The target is the probable fimbrial chaperone EcpB from Escherichia coli.

Target sequence: LDVGDISSFMNSDSSTLSKTIKNSTDSGRLINIRLERLSSPLDDGQVISMDKPDELLLTPASLLLPAQASEVIRFFYKGPADEKERYYRIVWFDQALSDAQRDNANRSAVATASARIGTILVVAPRQANYHFQYANGSLTNTGNATLRILAYGPCLKAANGKECKENYYLMPGKSRRFTRVDTADNKGRVALWQGDKFIPVK

Starting nanobody, numbered sequentially along the chain: QVQLQESGGGLVQAGGSLRLSCTTSGFTFSPKYMSWFRQAPGEEREFVGRISLSDGATRYADSVKGRFTISRDNAKNTFYLQMNSLKTEDTAVYYCAAMFNEFLVGYWGQGTQVTVSS

All structures and effects on binding described here are computational predictions, not experimental measurements.

## Step 1: Glu102Val

Q: The starting nanobody is the first baseline. Its Glu102, in the CDR3 loop, touches target Leu42 and hydrogen-bonds to the backbone of target Tyr169. What does Glu102Val do?

A: It is expected to hurt badly, and the baseline stays. No reliable binding arrangement emerges, possibly because valine's side chain cannot supply that hydrogen bond.

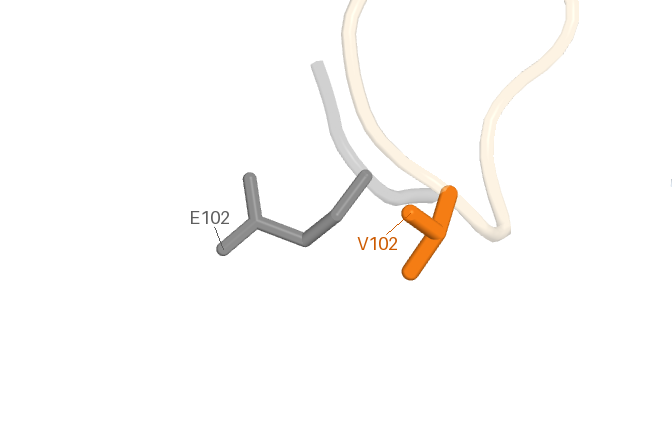
Glu102Val, with the old binder overlaid on the new pose, the old side chain gray and the new orange; target residues, otherwise blue, are too distant to draw. Each close-up shows one of several predicted models, with close polar atoms joined by dashes; a bond that most other predictions lack is treated as absent in the text.

## Step 2: Phe100Val

Q: Phe100 in CDR3 rests against target Ile6. Can a smaller hydrophobic residue serve, as in Phe100Val?

A: The variant ranks lower and is dropped. Its placement is uncertain, but valine may be too short to reach Ile6.

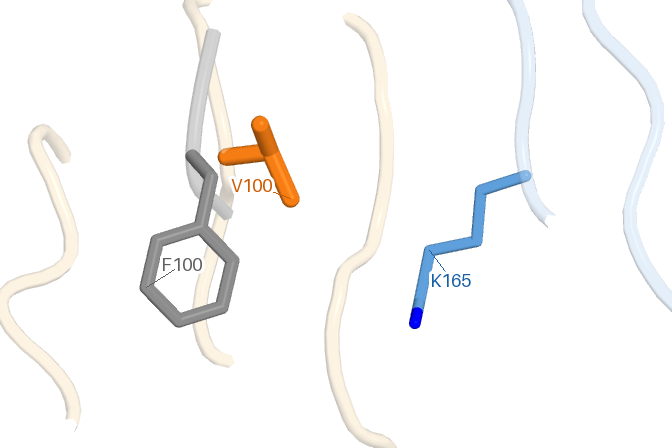
Phe100Val near target Lys165, with the old binder overlaid on the new pose.

## Step 3: Val105Tyr

Q: Val105 in CDR3 nestles among target Ile6, Thr119 and Ile120. How does Val105Tyr fare?

A: The calculation strongly disfavors it, so valine stays. There is no dependable model of the complex; the aromatic ring probably needs more room than this site offers.

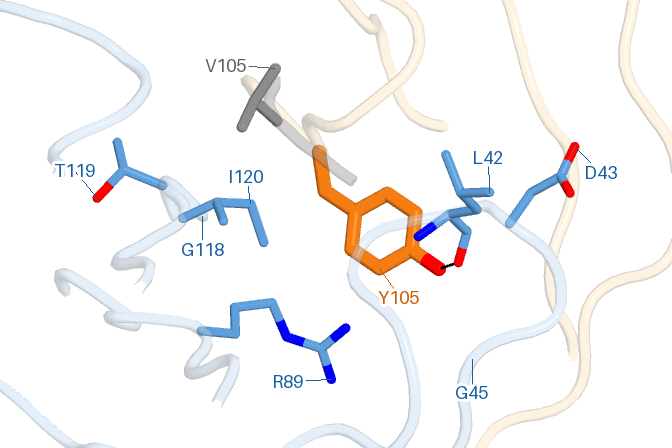
Val105Tyr with target Leu42, Asp43, Arg89, Thr119 and Ile120.

## Step 4: Leu104Gly

Q: Leu104 in CDR3 forms a backbone-to-backbone hydrogen bond with target Pro41 and lies against target Leu42 and Asp43. What happens when Leu104Gly removes its side chain?

A: The result is probably a poorer predicted binder and is not kept. The Pro41 bond survives, but the packing goes and the nanobody shifts. Binder Lys32 and Gln39 gain hydrogen bonds to target Asn167 and Ser114, respectively, while binder Arg59 loses its salt bridge to Asp43. A side chain here may help seat the loop.

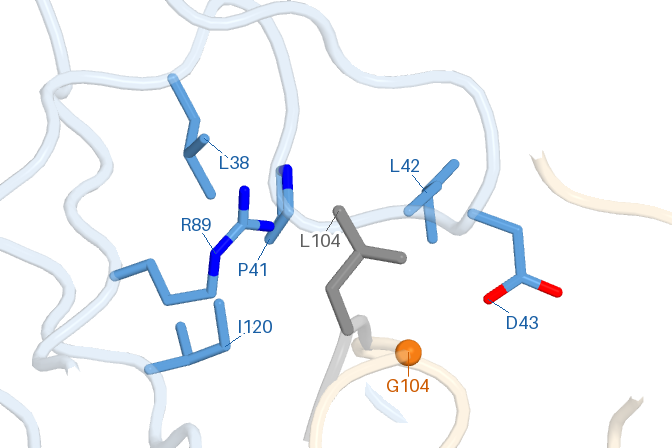
Leu104Gly with target Pro41, Leu42 and Asp43.

## Step 5: Leu104Arg

Q: Leu104Arg puts a positive charge where leucine meets target Pro41, Leu42 and Asp43. What follows?

A: The swap is predicted to be neutral, leaving the baseline unchanged. Arginine keeps those contacts and adds a hydrogen bond to the backbone of target Gly45, but sits near the positive target Arg89. The gain and the repulsion may cancel.

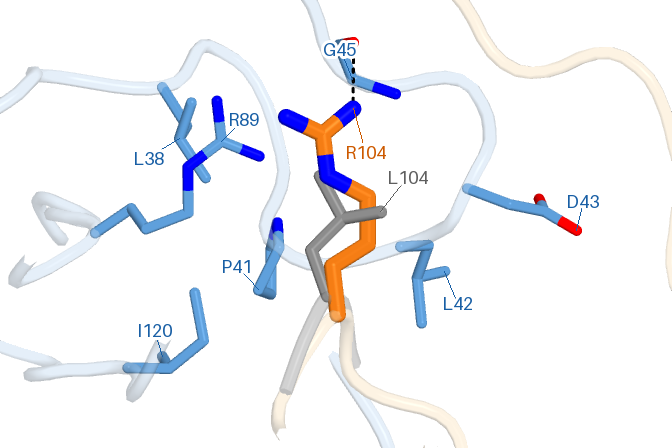
Leu104Arg with target Pro41, Leu42, Asp43, Gly45 and Arg89.

## Step 6: Phe103Val

Q: Phe103 in CDR3 contacts target Pro41, Leu42, Ile120 and Tyr169. Where does Phe103Val rank?

A: Far lower, so phenylalanine remains. The variant has no convincing position on the target. Valine likely cannot span the largely hydrophobic patch that the ring covers.

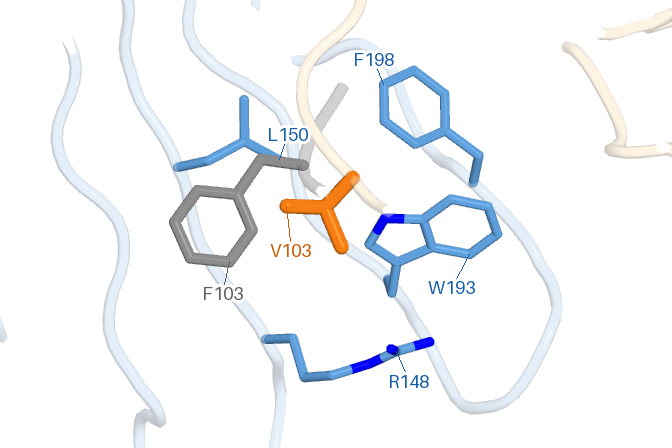
Phe103Val near target Arg148, Leu150, Trp193 and Phe198, with the old binder overlaid on the new pose.

## Step 7: Lys32Met

Q: Lys32 in CDR1 makes no consistent contact with the target. Does Lys32Met matter?

A: It is predicted to be strongly deleterious and is discarded. The modelled complex becomes unreliable, which the baseline's contacts do not explain.

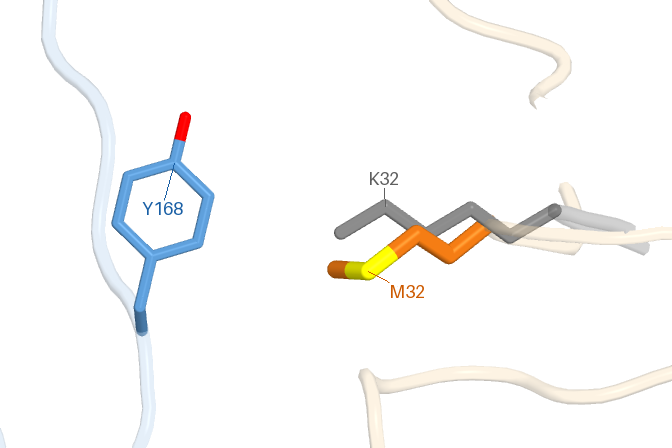
Lys32Met with target Tyr168.

## Step 8: Gly106Ile

Q: Gly106 in CDR3 shares a backbone hydrogen bond with Gly118, in a target strand. What comes of adding a side chain with Gly106Ile?

A: This is a much poorer predicted binder, and glycine stays. No trustworthy pose results. Isoleucine's bulk may keep the two backbones apart.

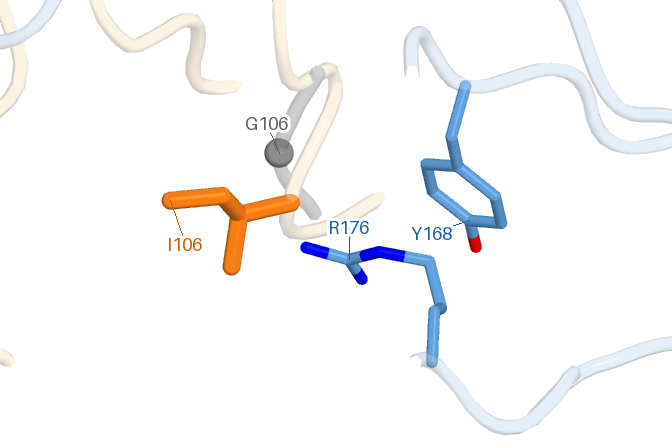
Gly106Ile near target Tyr168 and Arg176, with the old binder overlaid on the new pose.

## Step 9: Gly106Val

Q: Valine is one carbon smaller than isoleucine. How does Gly106Val do opposite target Gly118?

A: It is disfavored by the calculation, though less severely, and is set aside. The pose is again uncertain, and even this smaller branch may crowd the backbone pairing.

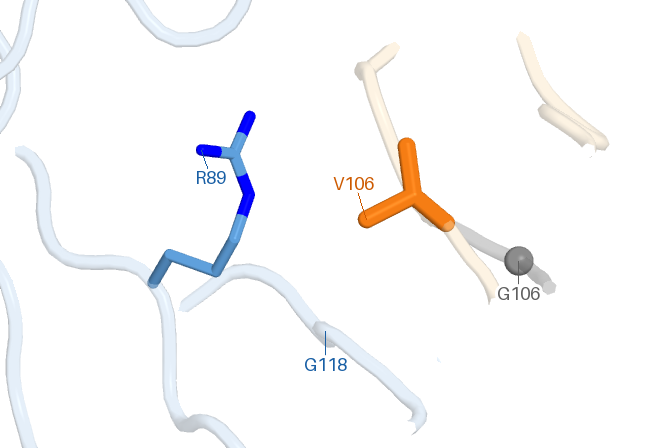
Gly106Val with target Arg89 and Gly118.

## Step 10: Arg50Thr

Q: Arg50 in CDR2 forms a salt bridge with target Asp43. What is the effect of Arg50Thr?

A: The swap is expected to hurt greatly and is rejected. The nanobody cannot be placed with confidence. Short, uncharged threonine presumably forfeits the attraction to Asp43.

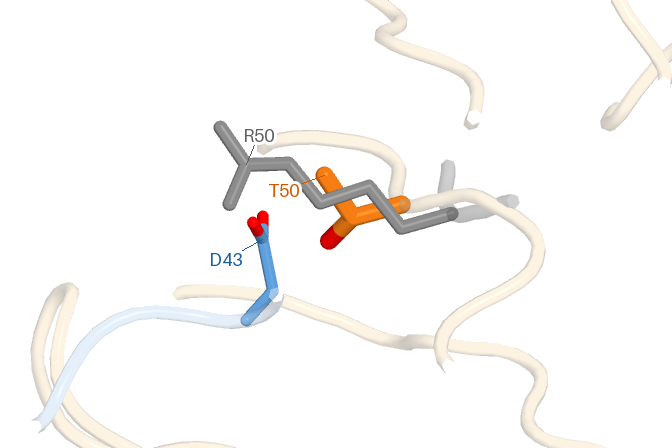
Arg50Thr with target Asp43.

## Step 11: Val105Gln

Q: Val105Gln brings a polar side chain to where valine touches target Ile6, Thr119 and Ile120. How does it compare?

A: It ranks about level, so the baseline stands. Glutamine keeps that packing and hydrogen-bonds to target Ser7 and the Ile120 backbone. However, binder Asn101 loses its bond to Ser7, and binder Leu104 its packing against target Leu42 and Asp43. These losses may offset the gains.

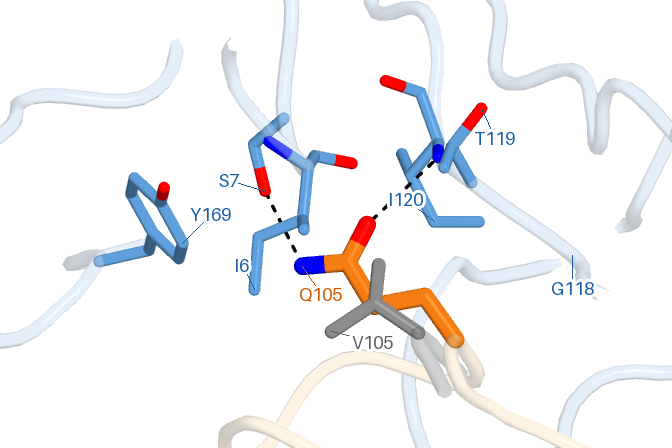
Val105Gln with target Ile6, Ser7, Thr119 and Ile120.

## Step 12: Leu104Phe

Q: Leu104Phe replaces the leucine beside target Pro41, Leu42 and Asp43 with an aromatic residue. Does the ranking move?

A: Hardly: the swap is predicted to be neutral and is not adopted. The Pro41 backbone bond persists, while the ring leans on target Arg89 instead of Leu42 and Asp43. This position seems to accommodate quite different large side chains.

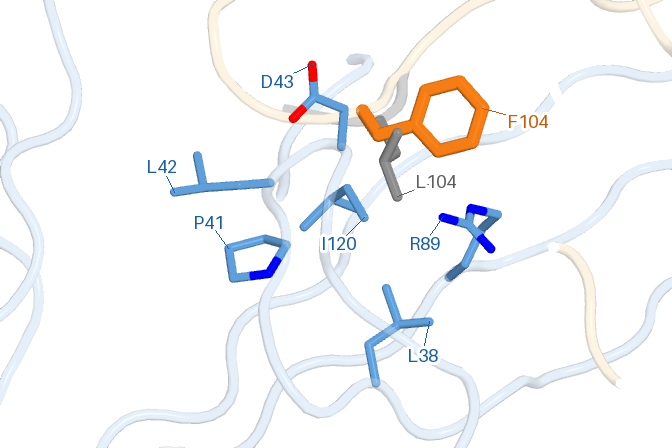
Leu104Phe with target Pro41, Leu42, Asp43 and Arg89.

## Step 13: Gly106His

Q: Gly106His introduces a flat, polar ring where glycine pairs with target Gly118. What does the calculation make of it?

A: It ranks far lower, and glycine is retained. No credible complex is found. Together with isoleucine and valine, histidine suggests that space is the limit here, whatever the polarity.

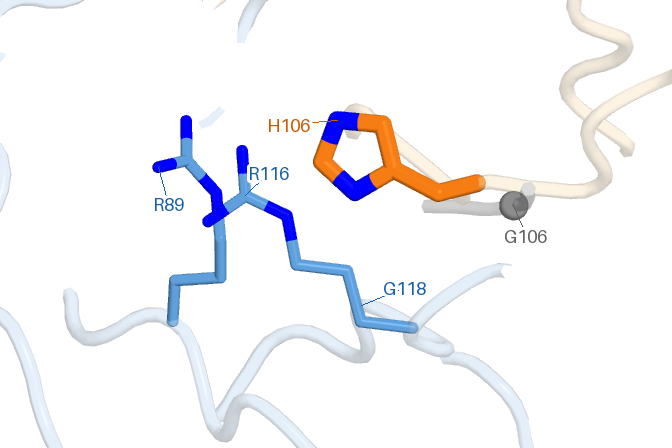
Gly106His with target Arg89, Arg116 and Gly118.

## Step 14: Val105Ser

Q: Val105Ser trades the valine against target Ile6, Thr119 and Ile120 for a small residue bearing a hydroxyl. What results?

A: A far better predicted binder, which becomes the baseline. Serine still touches Ile6 and hydrogen-bonds to its backbone and to target Ser7. Binder Asn101 now also packs against target Tyr169, and binder Glu102 against target Tyr168 and Tyr169. Serine seems to satisfy polar groups here without disturbing its neighbours as the longer glutamine does.

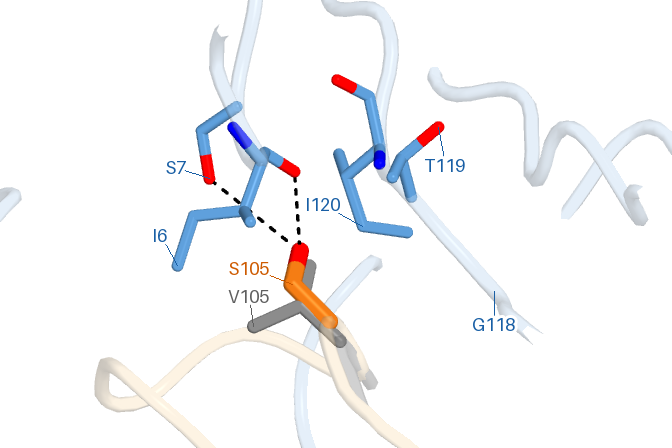
Val105Ser with target Ile6, Ser7, Thr119 and Ile120.

## Step 15: Asn101Asp

Q: In the Val105Ser baseline, Asn101 of CDR3 hydrogen-bonds to target Ser7 and touches target Tyr169. What does Asn101Asp change?

A: It is expected to help slightly and is carried forward. Aspartate keeps both contacts and adds a hydrogen bond to Tyr169. Its similar shape and second accepting oxygen may account for the small gain.

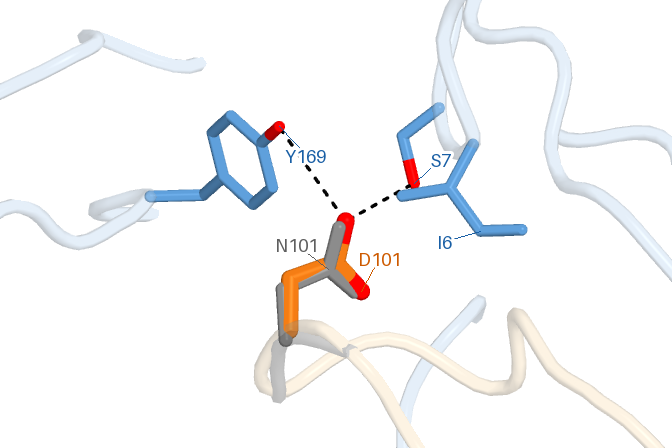
Asn101Asp with target Ile6, Ser7 and Tyr169.

## Step 16: Arg50Lys

Q: In the Asn101Asp/Val105Ser baseline, binder Arg50 still forms its salt bridge with target Asp43. How does Arg50Lys fare?

A: The calculation slightly favors it, and it is kept. Lysine preserves the salt bridge and also packs against Asp43. Set beside threonine, this suggests that positive charge matters most, with lysine perhaps fitting a little more snugly.

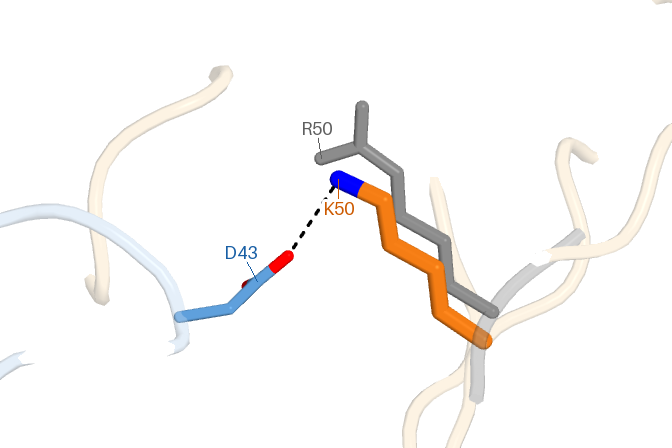
Arg50Lys with target Asp43.

## The resulting design

The highest-ranked variant is Arg50Lys/Asn101Asp/Val105Ser, a far better predicted binder than the start, with a confidently modelled interface.

Final sequence: QVQLQESGGGLVQAGGSLRLSCTTSGFTFSPKYMSWFRQAPGEEREFVGKISLSDGATRYADSVKGRFTISRDNAKNTFYLQMNSLKTEDTAVYYCAAMFDEFLSGYWGQGTQVTVSS

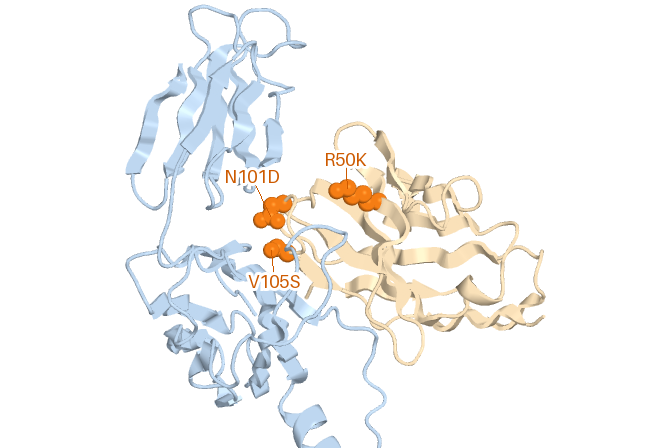
The final complex, with the target pale blue, the binder pale orange and the side chains that differ from the start as orange spheres.

## What this target wants

The predictions favor a binder whose CDR3 and adjoining framework lie backbone to backbone with EcpB: binder Leu104, Gly106 and Trp108 hydrogen-bond to target Pro41, Gly118 and Arg116, respectively. Glycine is preferred at 106, whereas leucine, arginine and phenylalanine rank alike at 104.

Among binder side chains, they favor phenylalanine at 100 and 103 for hydrophobic packing, glutamate at 102 and, slightly, aspartate at 101, both bonding to target Tyr169. The largest predicted gain comes from small, polar serine at 105, facing target Ile6 and Ser7. Target Asp43 is best met by a positive residue at binder position 50, alongside binder Arg59.

In the binder, the calculations argue against added bulk at 106, a large ring at 105, valine at 100, 102 or 103, losing the charge at 50, and probably glycine at 104. They also disfavor methionine at 32, so a residue without steady contacts is not necessarily free to change.